Side-chain replacements in a minibinder for a nuclear transport factor 2 family protein

The starting design is a 92-residue helical minibinder that lies against its target, a nuclear transport factor 2 family protein, mainly through helices 2 and 3. All structures and binding changes described here are computational predictions, not measurements.

Target sequence: MKQTIFVLLSLFVSYKAFSQIDTTSYPKERAQIKELMRNRKPDLQIDCKDFIAVGAKGDISFSHEAWQGVQSKQKVVFKSVRPVPGNEFIRIYDGNMAVVNFLINVLLEVDGREVNMKVRRLEVFHKTVTGWCRVAGQGTEVDEKLFPVKAN

Starting binder sequence: SSYYDALLASLRSMVERLANAPDADDDEMEAMFNYALSFAQSLLSQLIDALASDEDGDEDDDEILKEASELNSKLLDLREEFRERRRKRKQQ

Folding the sequences together gives this model.
């Protein structure tokens, strides 16, 4: 009986550590970032003039245009891109900086073979007088054998 | 969406012209390929970003993503074929 209570208290403490990420402050800015991330508008280029991108293999690009050029050189077929639910975290600082972490599942075809991978995204946004733009983007391919993605 | 369908139709038209037309001036051809590839990447980037953040993604958009990436791959092949013809002409 005493050992069972001790184990339950242990689990309780672990559970609270996940709840420390702020999800409610700056609700207007959060809504703006969510809308920007769902960007389907034809002419909206969301990257700042000083945008820096890092690809999942560690390649670096110093502009939106340079980043597009890297992606256009790859002979891959994208079959599906989807967010993995429960893995989006938006942190807003001073109402004018947003740090966004999320996880996507990407299904590709490369040389006739299917490749399924998860990519953790880090994106950073800055709010100017003309609105938000993305200053940084980075993808990291998850090695699921070393770092399993937990089901929610 | 009808917006992405229109962009895909434009990309498809550019690829058909480059696949079927005889070579123009070398610098002009290079510029045409680079424009079409930039257009393809803009469409791919927009669509990937939209699908990456939308849990209720549309299956029609999946098909647009797939075809856009296939057309991008075809453009890369066509440009390499053009560059090979260009190299052979310069050797003669």

Binder I48, L51 and L65 cover F78 and V81 on a target strand, with a salt bridge from binder D62 to target R82 alongside. Further along helix 3, binder N72, L76 and D77 meet target S72 and K75. Binder S53 rests against target M37, and binder Y3 reaches the target loop at K41 and P42. Replacements always refer to the binder. Each mutant is made from, and compared with, the incumbent, the leading design at that point.

(1) S53→F, E55→W and D62→K together cause a large predicted loss. The mutant cannot be placed reliably, so its contacts are unknown. In the incumbent, S53 hydrogen-bonds to the backbone of target M37, E55 lies against target P83 and P85, and D62 pairs with target R82. Lysine beside that arginine could turn attraction into repulsion, although the two new aromatic rings may also contribute.

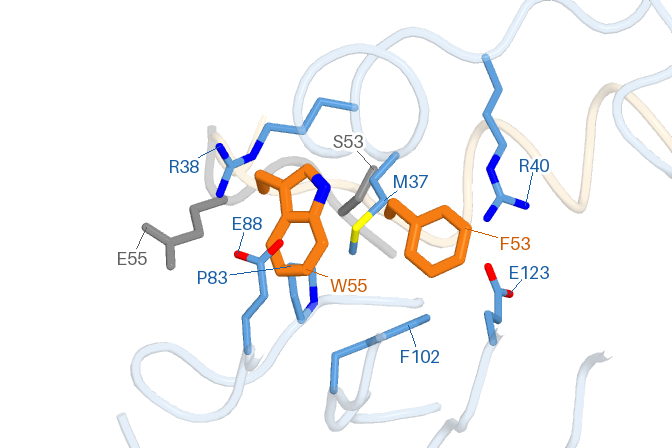
E55→W and S53→F near target M37, R38, P83 and F102, with old side chains in gray, new ones in orange and target residues in blue. These views use one predicted model apiece and draw its polar contacts as dashes; some don't hold up in repeat predictions, and the text doesn't count them.

(2) With N72→K and L76→V, the binder is far less likely to bind, by the model, and has no dependable placement. The original N72 hydrogen-bonds to the backbone of target S72, and L76 leans on target K75. Both replacements alter the same face of helix 3, but the old contacts do not explain so large an effect.

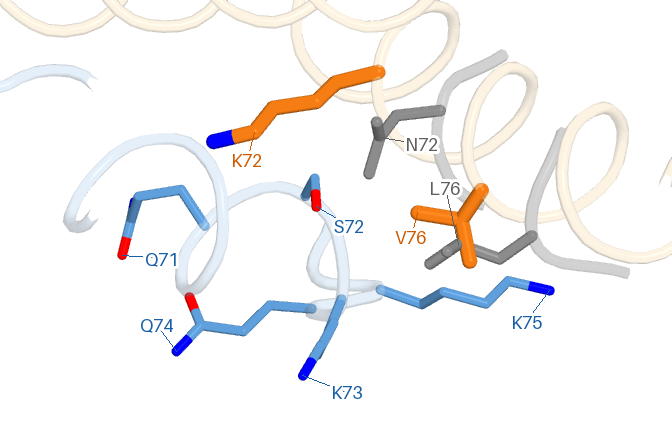
L76→V and N72→K beside target Q71, S72, Q74 and K75.

(3) L37→A, D62→A and L76→A are predicted to be very harmful, and the binding geometry becomes uncertain. L37 only grazes target S72, whereas D62 supplies the salt bridge to target R82 and L76 covers target K75. Alanine removes both the charge and much of the nonpolar surface, and either loss could matter.

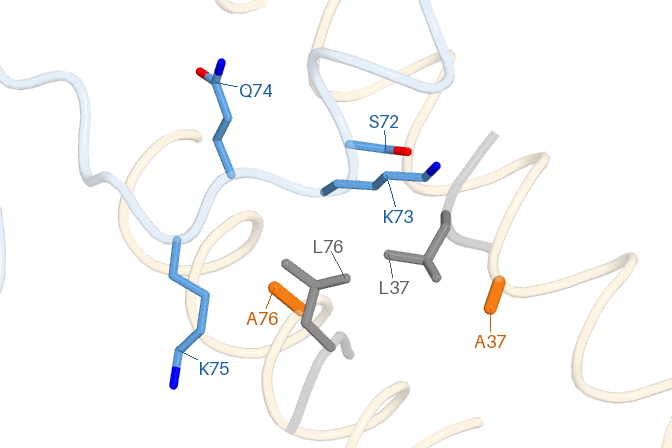
L76→A and L37→A, laid onto the earlier design's pose, near target S72, K73, Q74 and K75.

(4) S53→Q, N72→S and D77→Q leave predicted binding essentially unchanged. Binder Q53 lies against target M37 and R38 without the former hydrogen bond, the serine at 72 makes only faint contact, and Q77 gives up the salt bridge to target K75. Elsewhere, binder D58 gains a backbone hydrogen bond to target R82, and binder D62 and L65 settle against target S80. The lost polar contacts appear either dispensable or compensated. The starting design remains the incumbent.

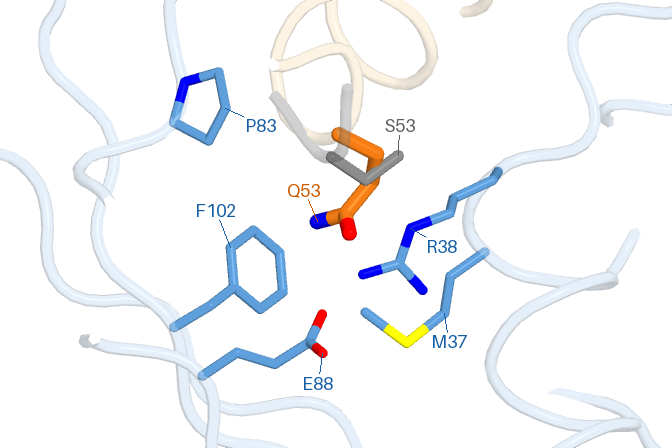
S53→Q with target M37, R38, P83, E88 and F102.

(5) L37→V, Q46→E and A52→M are predicted to impair binding. V37 loses an already faint contact. Position 46 moves from the fringe of target K41 and P42 to L44, Q45 and H64, hydrogen-bonding to the Q45 backbone and to Q68, while position 52 moves from target I104 to F78 and V81. Binder L51 and S53 lose their hold on target V81 and M37, and binder E55 approaches the like-charged target E88. Helix 2 seems to have shifted, at a cost that new contacts, including a salt bridge from binder D56 to target R38, do not repay.

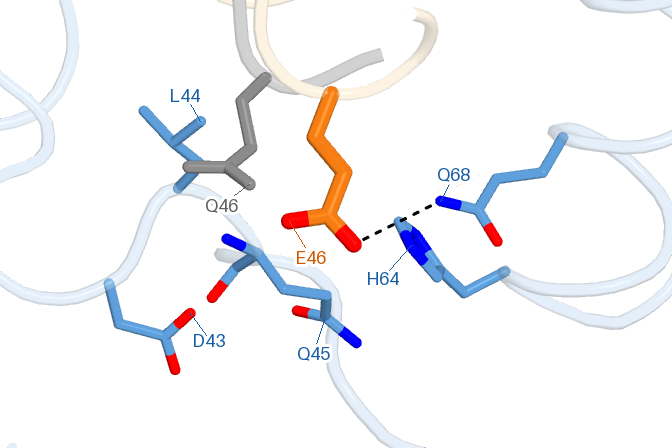
Q46→E near target L44, Q45, H64 and Q68, with the old binder laid onto the new pose.

(6) Y3→E, Q46→N and L76→V give a predicted gain. N46 now rests on target P42 and hydrogen-bonds to the backbone of P42 and L44, a loop that glutamine only brushed. The shorter amide may fit there better, though its contribution is not isolated. E3 keeps target P42 but releases K41, and binder V76 still meets target K75. Binder D62 and L65 gain target S80, while N72 loses its hydrogen bond. All three replacements carry forward in the new incumbent.

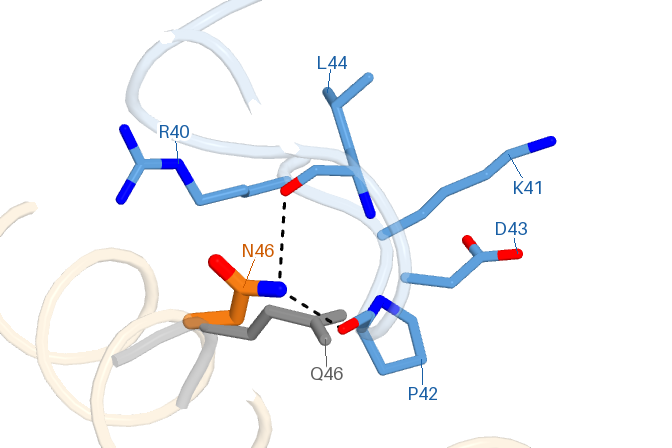
Q46→N against the target loop from R40 to L44.

(7) After G57→Q, S69→I and S73→E, predicted binding is greatly reduced, and no reliable complex emerges. Binder G57 and S73 make only marginal contact in the incumbent, but S69 sits against target V77 and hydrogen-bonds to the backbone of target F78. Isoleucine has no hydroxyl and needs more room, which makes it a plausible cause. Losing a flexible loop glycine could also hurt.

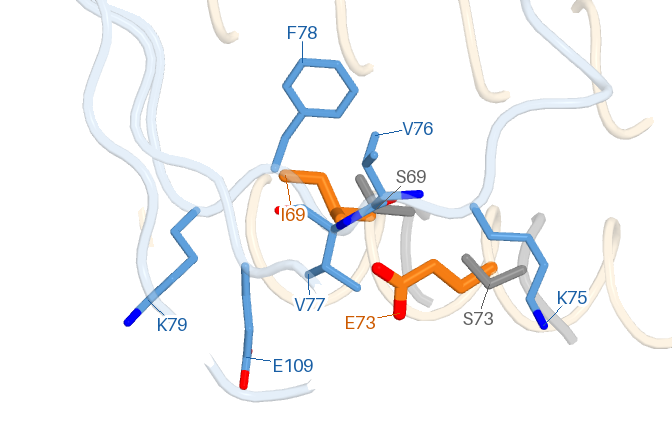
S69→I and S73→E, laid onto the earlier design's pose, along target K75 to K79.

(8) D62→E with N72→K produces a large predicted loss and leaves the placement unresolved. In the incumbent, N72 is in only slight contact with target S72 and Q74, while D62 lies against target S80 and pairs with R82. Glutamate keeps the charge but extends it by one carbon, so reach may matter here. However, this mutant also shares its lysine with mutant 2, and the two effects cannot be separated.

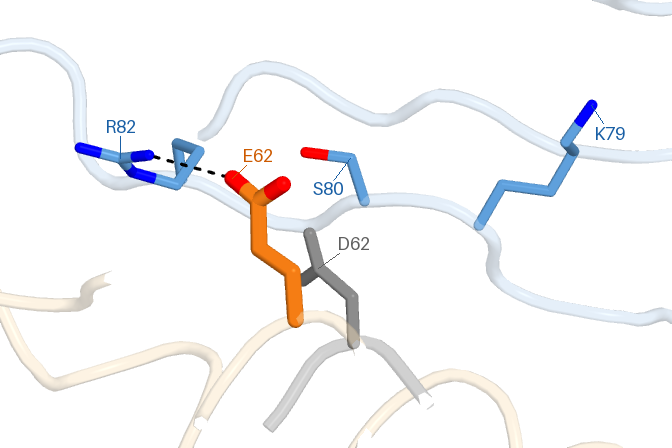
D62→E beside target K79, S80 and R82.

(9) L51→F, E55→A and L65→E are predicted to impair binding severely. No trustworthy arrangement results, leaving only the old contacts as a guide: binder L51 on target V81, E55 on target P83, and L65 on target F78 and S80. Glutamate at 65 would put a charge against an aromatic ring previously covered by leucine, which is probably costly. Phenylalanine at 51 might add crowding.

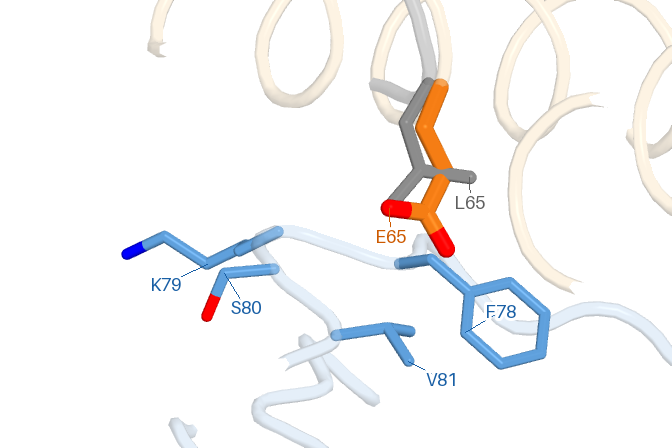
L65→E, laid onto the earlier design's pose, near target F78, K79, S80 and V81.

(10) A52→P and E70→H make the design much less likely to bind, by the model. Alanine at 52 skims target V81, P83, F102 and I104, whereas proline settles against P83, and H70 retains little of the contact with target V77. Binder L51 leaves target V81 for P83, F102 and the M37 backbone, and binder V76 releases target K75. Proline cannot donate a backbone hydrogen bond, so it may distort the end of helix 2 and drive this rearrangement.

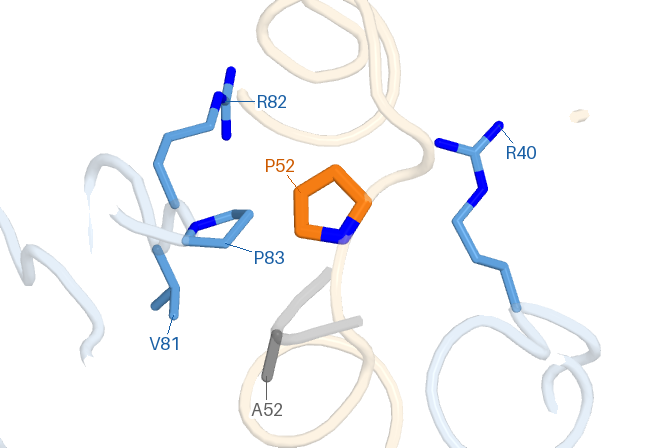
A52→P near target R40, V81, R82 and P83, with the old binder laid onto the new pose.

(11) With S53→F and N72→K, predicted binding is improved. Where serine met target M37 and R38, F53 spans target M37, E88 and F102 and forms a backbone hydrogen bond with R38. Its ring suits the nonpolar methionine and phenylalanine. K72 turns a faint contact into hydrogen bonds with the backbone of target Q71 and Q74 while lying along target S72, and binder S73 gains target K75. Both replacements appeared in earlier losing mutants, so their effects seem to depend on the surrounding sequence. Both carry forward, and this mutant becomes the incumbent.

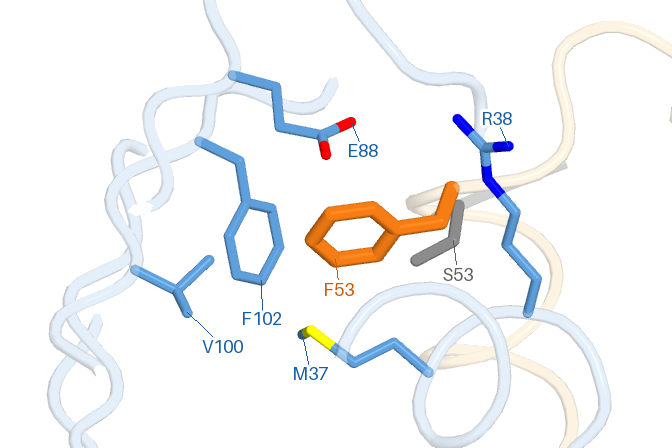
S53→F among target M37, R38, E88, V100 and F102.

(12) E3→V, N46→Q and K72→R are predicted to be harmless, with no clear benefit. V3 still touches target P42, and Q46 hydrogen-bonds to the backbone of target P42 and D43 instead of P42 and L44. R72 keeps the lysine's hydrogen bonds and adds the backbone of target V76, and binder S73 bonds to the backbone of target K75. Either long, basic side chain appears to suit this site. The incumbent is retained.

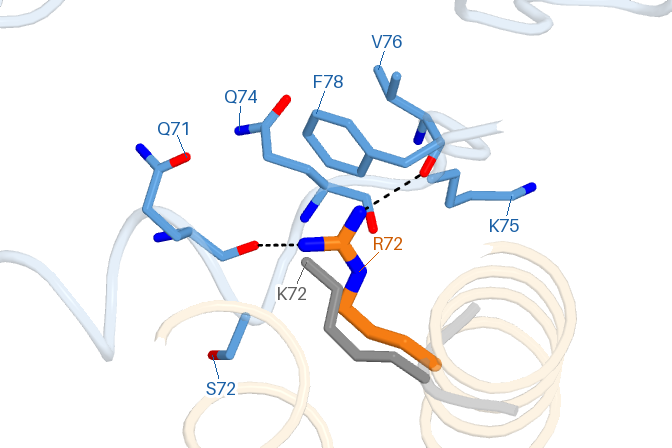
K72→R with target Q71, S72, Q74, K75 and V76.

(13) A large predicted loss follows A52→G, F53→Y and V76→G, and the model finds no convincing fit. The glycines remove side chains that contact target F102 and K75, respectively, and may loosen both helices. Tyrosine adds a hydroxyl to the ring beside target M37 and F102, but its effect cannot be told apart from theirs.

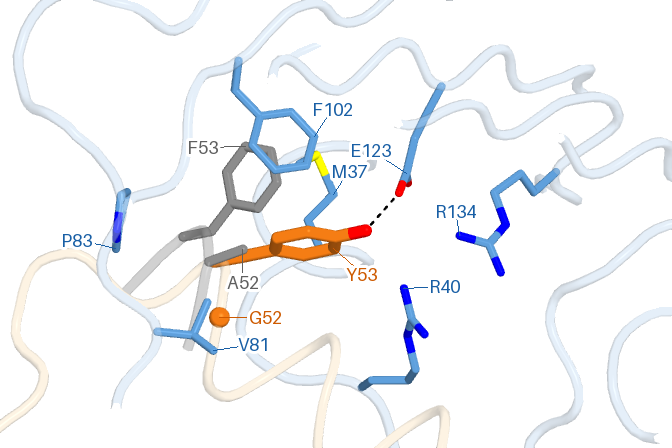
F53→Y and A52→G near target M37, V81, P83 and F102.

(14) E3→W, L51→V and K72→Y sharply reduce predicted binding. W3 leaves target P42 and only skims N39 and K41, while binder Y4 loses target R40 and P42. V51 keeps target V81. Y72 lies against target Q71 and S72, exchanging the bonds to the Q71 and Q74 backbone for a bond to that of S72, and binder Q41 loses target S72. Binder D49 and A50 gain target M37, but the bulky rings may have unsettled both edges of the interface.

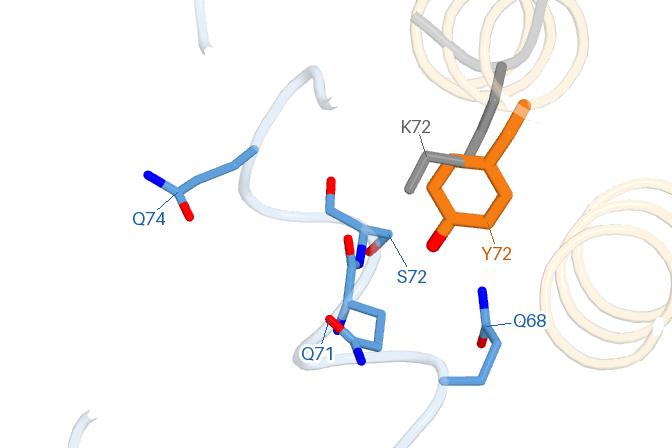
K72→Y beside target Q68, Q71, S72 and Q74.

(15) N46→Y and L51→M make no appreciable difference to predicted binding. Y46 trades the asparagine's hydrogen bonds for contact along target R40, K41 and P42, and M51 stays on target V81. Binder Y4 loses the target loop, and binder D49 loses its salt bridge to target R134. The ring's broader contact may offset these losses. Neither replacement is kept.

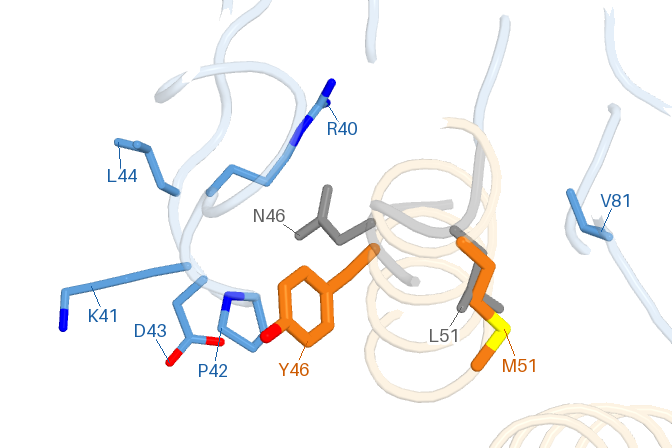
N46→Y and L51→M near target R40 to L44 and V81.

(16) For N46→M, L51→D and K66→F, predicted binding is about the same, and the incumbent stays. M46 contacts target R40 without the former hydrogen bonds, and D51 remains against target V81 despite its charge. Position 66 exchanges a backbone hydrogen bond with target F78 for contact with target V77, K79 and E109. That added surface may balance the losses, which include binder D49 with target R134 and binder S73 with target K75.

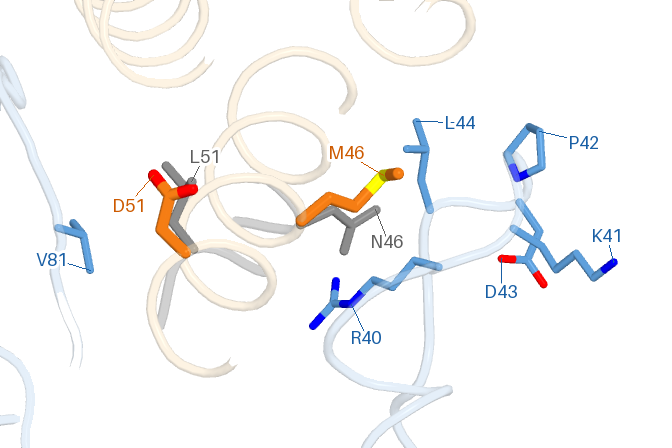
N46→M and L51→D near target R40 to L44 and V81.

The best design overall is mutant 11, which carries Y3→E, Q46→N, S53→F, N72→K and L76→V. It shows a large predicted gain over the start, and its interface is modelled with confidence.

Final binder sequence: SSEYDALLASLRSMVERLANAPDADDDEMEAMFNYALSFAQSLLSNLIDALAFDEDGDEDDDEILKEASELKSKLVDLREEFRERRRKRKQQ

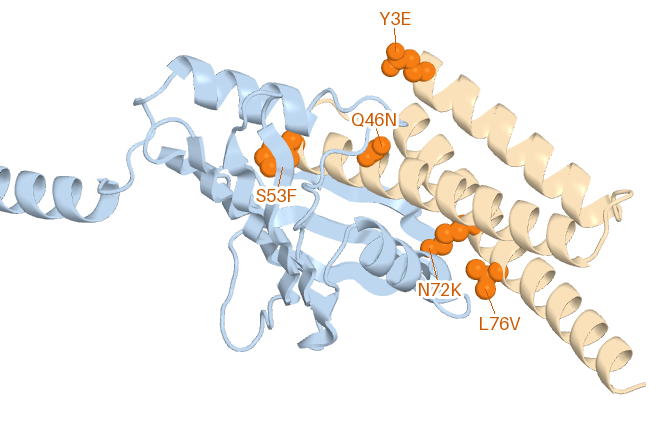
The final complex, with the target in pale blue, the binder in pale orange and side chains that differ from the start as orange spheres.

The predictions favor a binder that covers the target strand from V77 to R82 and holds the sites around it, although no replacement was tested alone. Along that strand they favor nonpolar I48 and L65 against target F78, a small hydrogen-bonding serine at 69, and aspartate at 62 beside target R82. Every mutant that changes 62, 65 or 69 is predicted to be far less likely to bind.

Around this core, the favored combination is phenylalanine at binder 53 against target M37 and F102, lysine or arginine at 72 for the backbone of target Q71 and Q74, and a nonpolar side chain at 76 against target K75. Binder 46 is more permissive: asparagine or glutamine can bond to the backbone of the target P42 loop, and tyrosine or methionine is tolerated there. Position 51 also accepts methionine or aspartate in the combinations tried. The predictions argue against replacing alanine at 52 with proline, glycine or methionine, stripping 76 to alanine or glycine, and combining large aromatic rings at 3 and 72.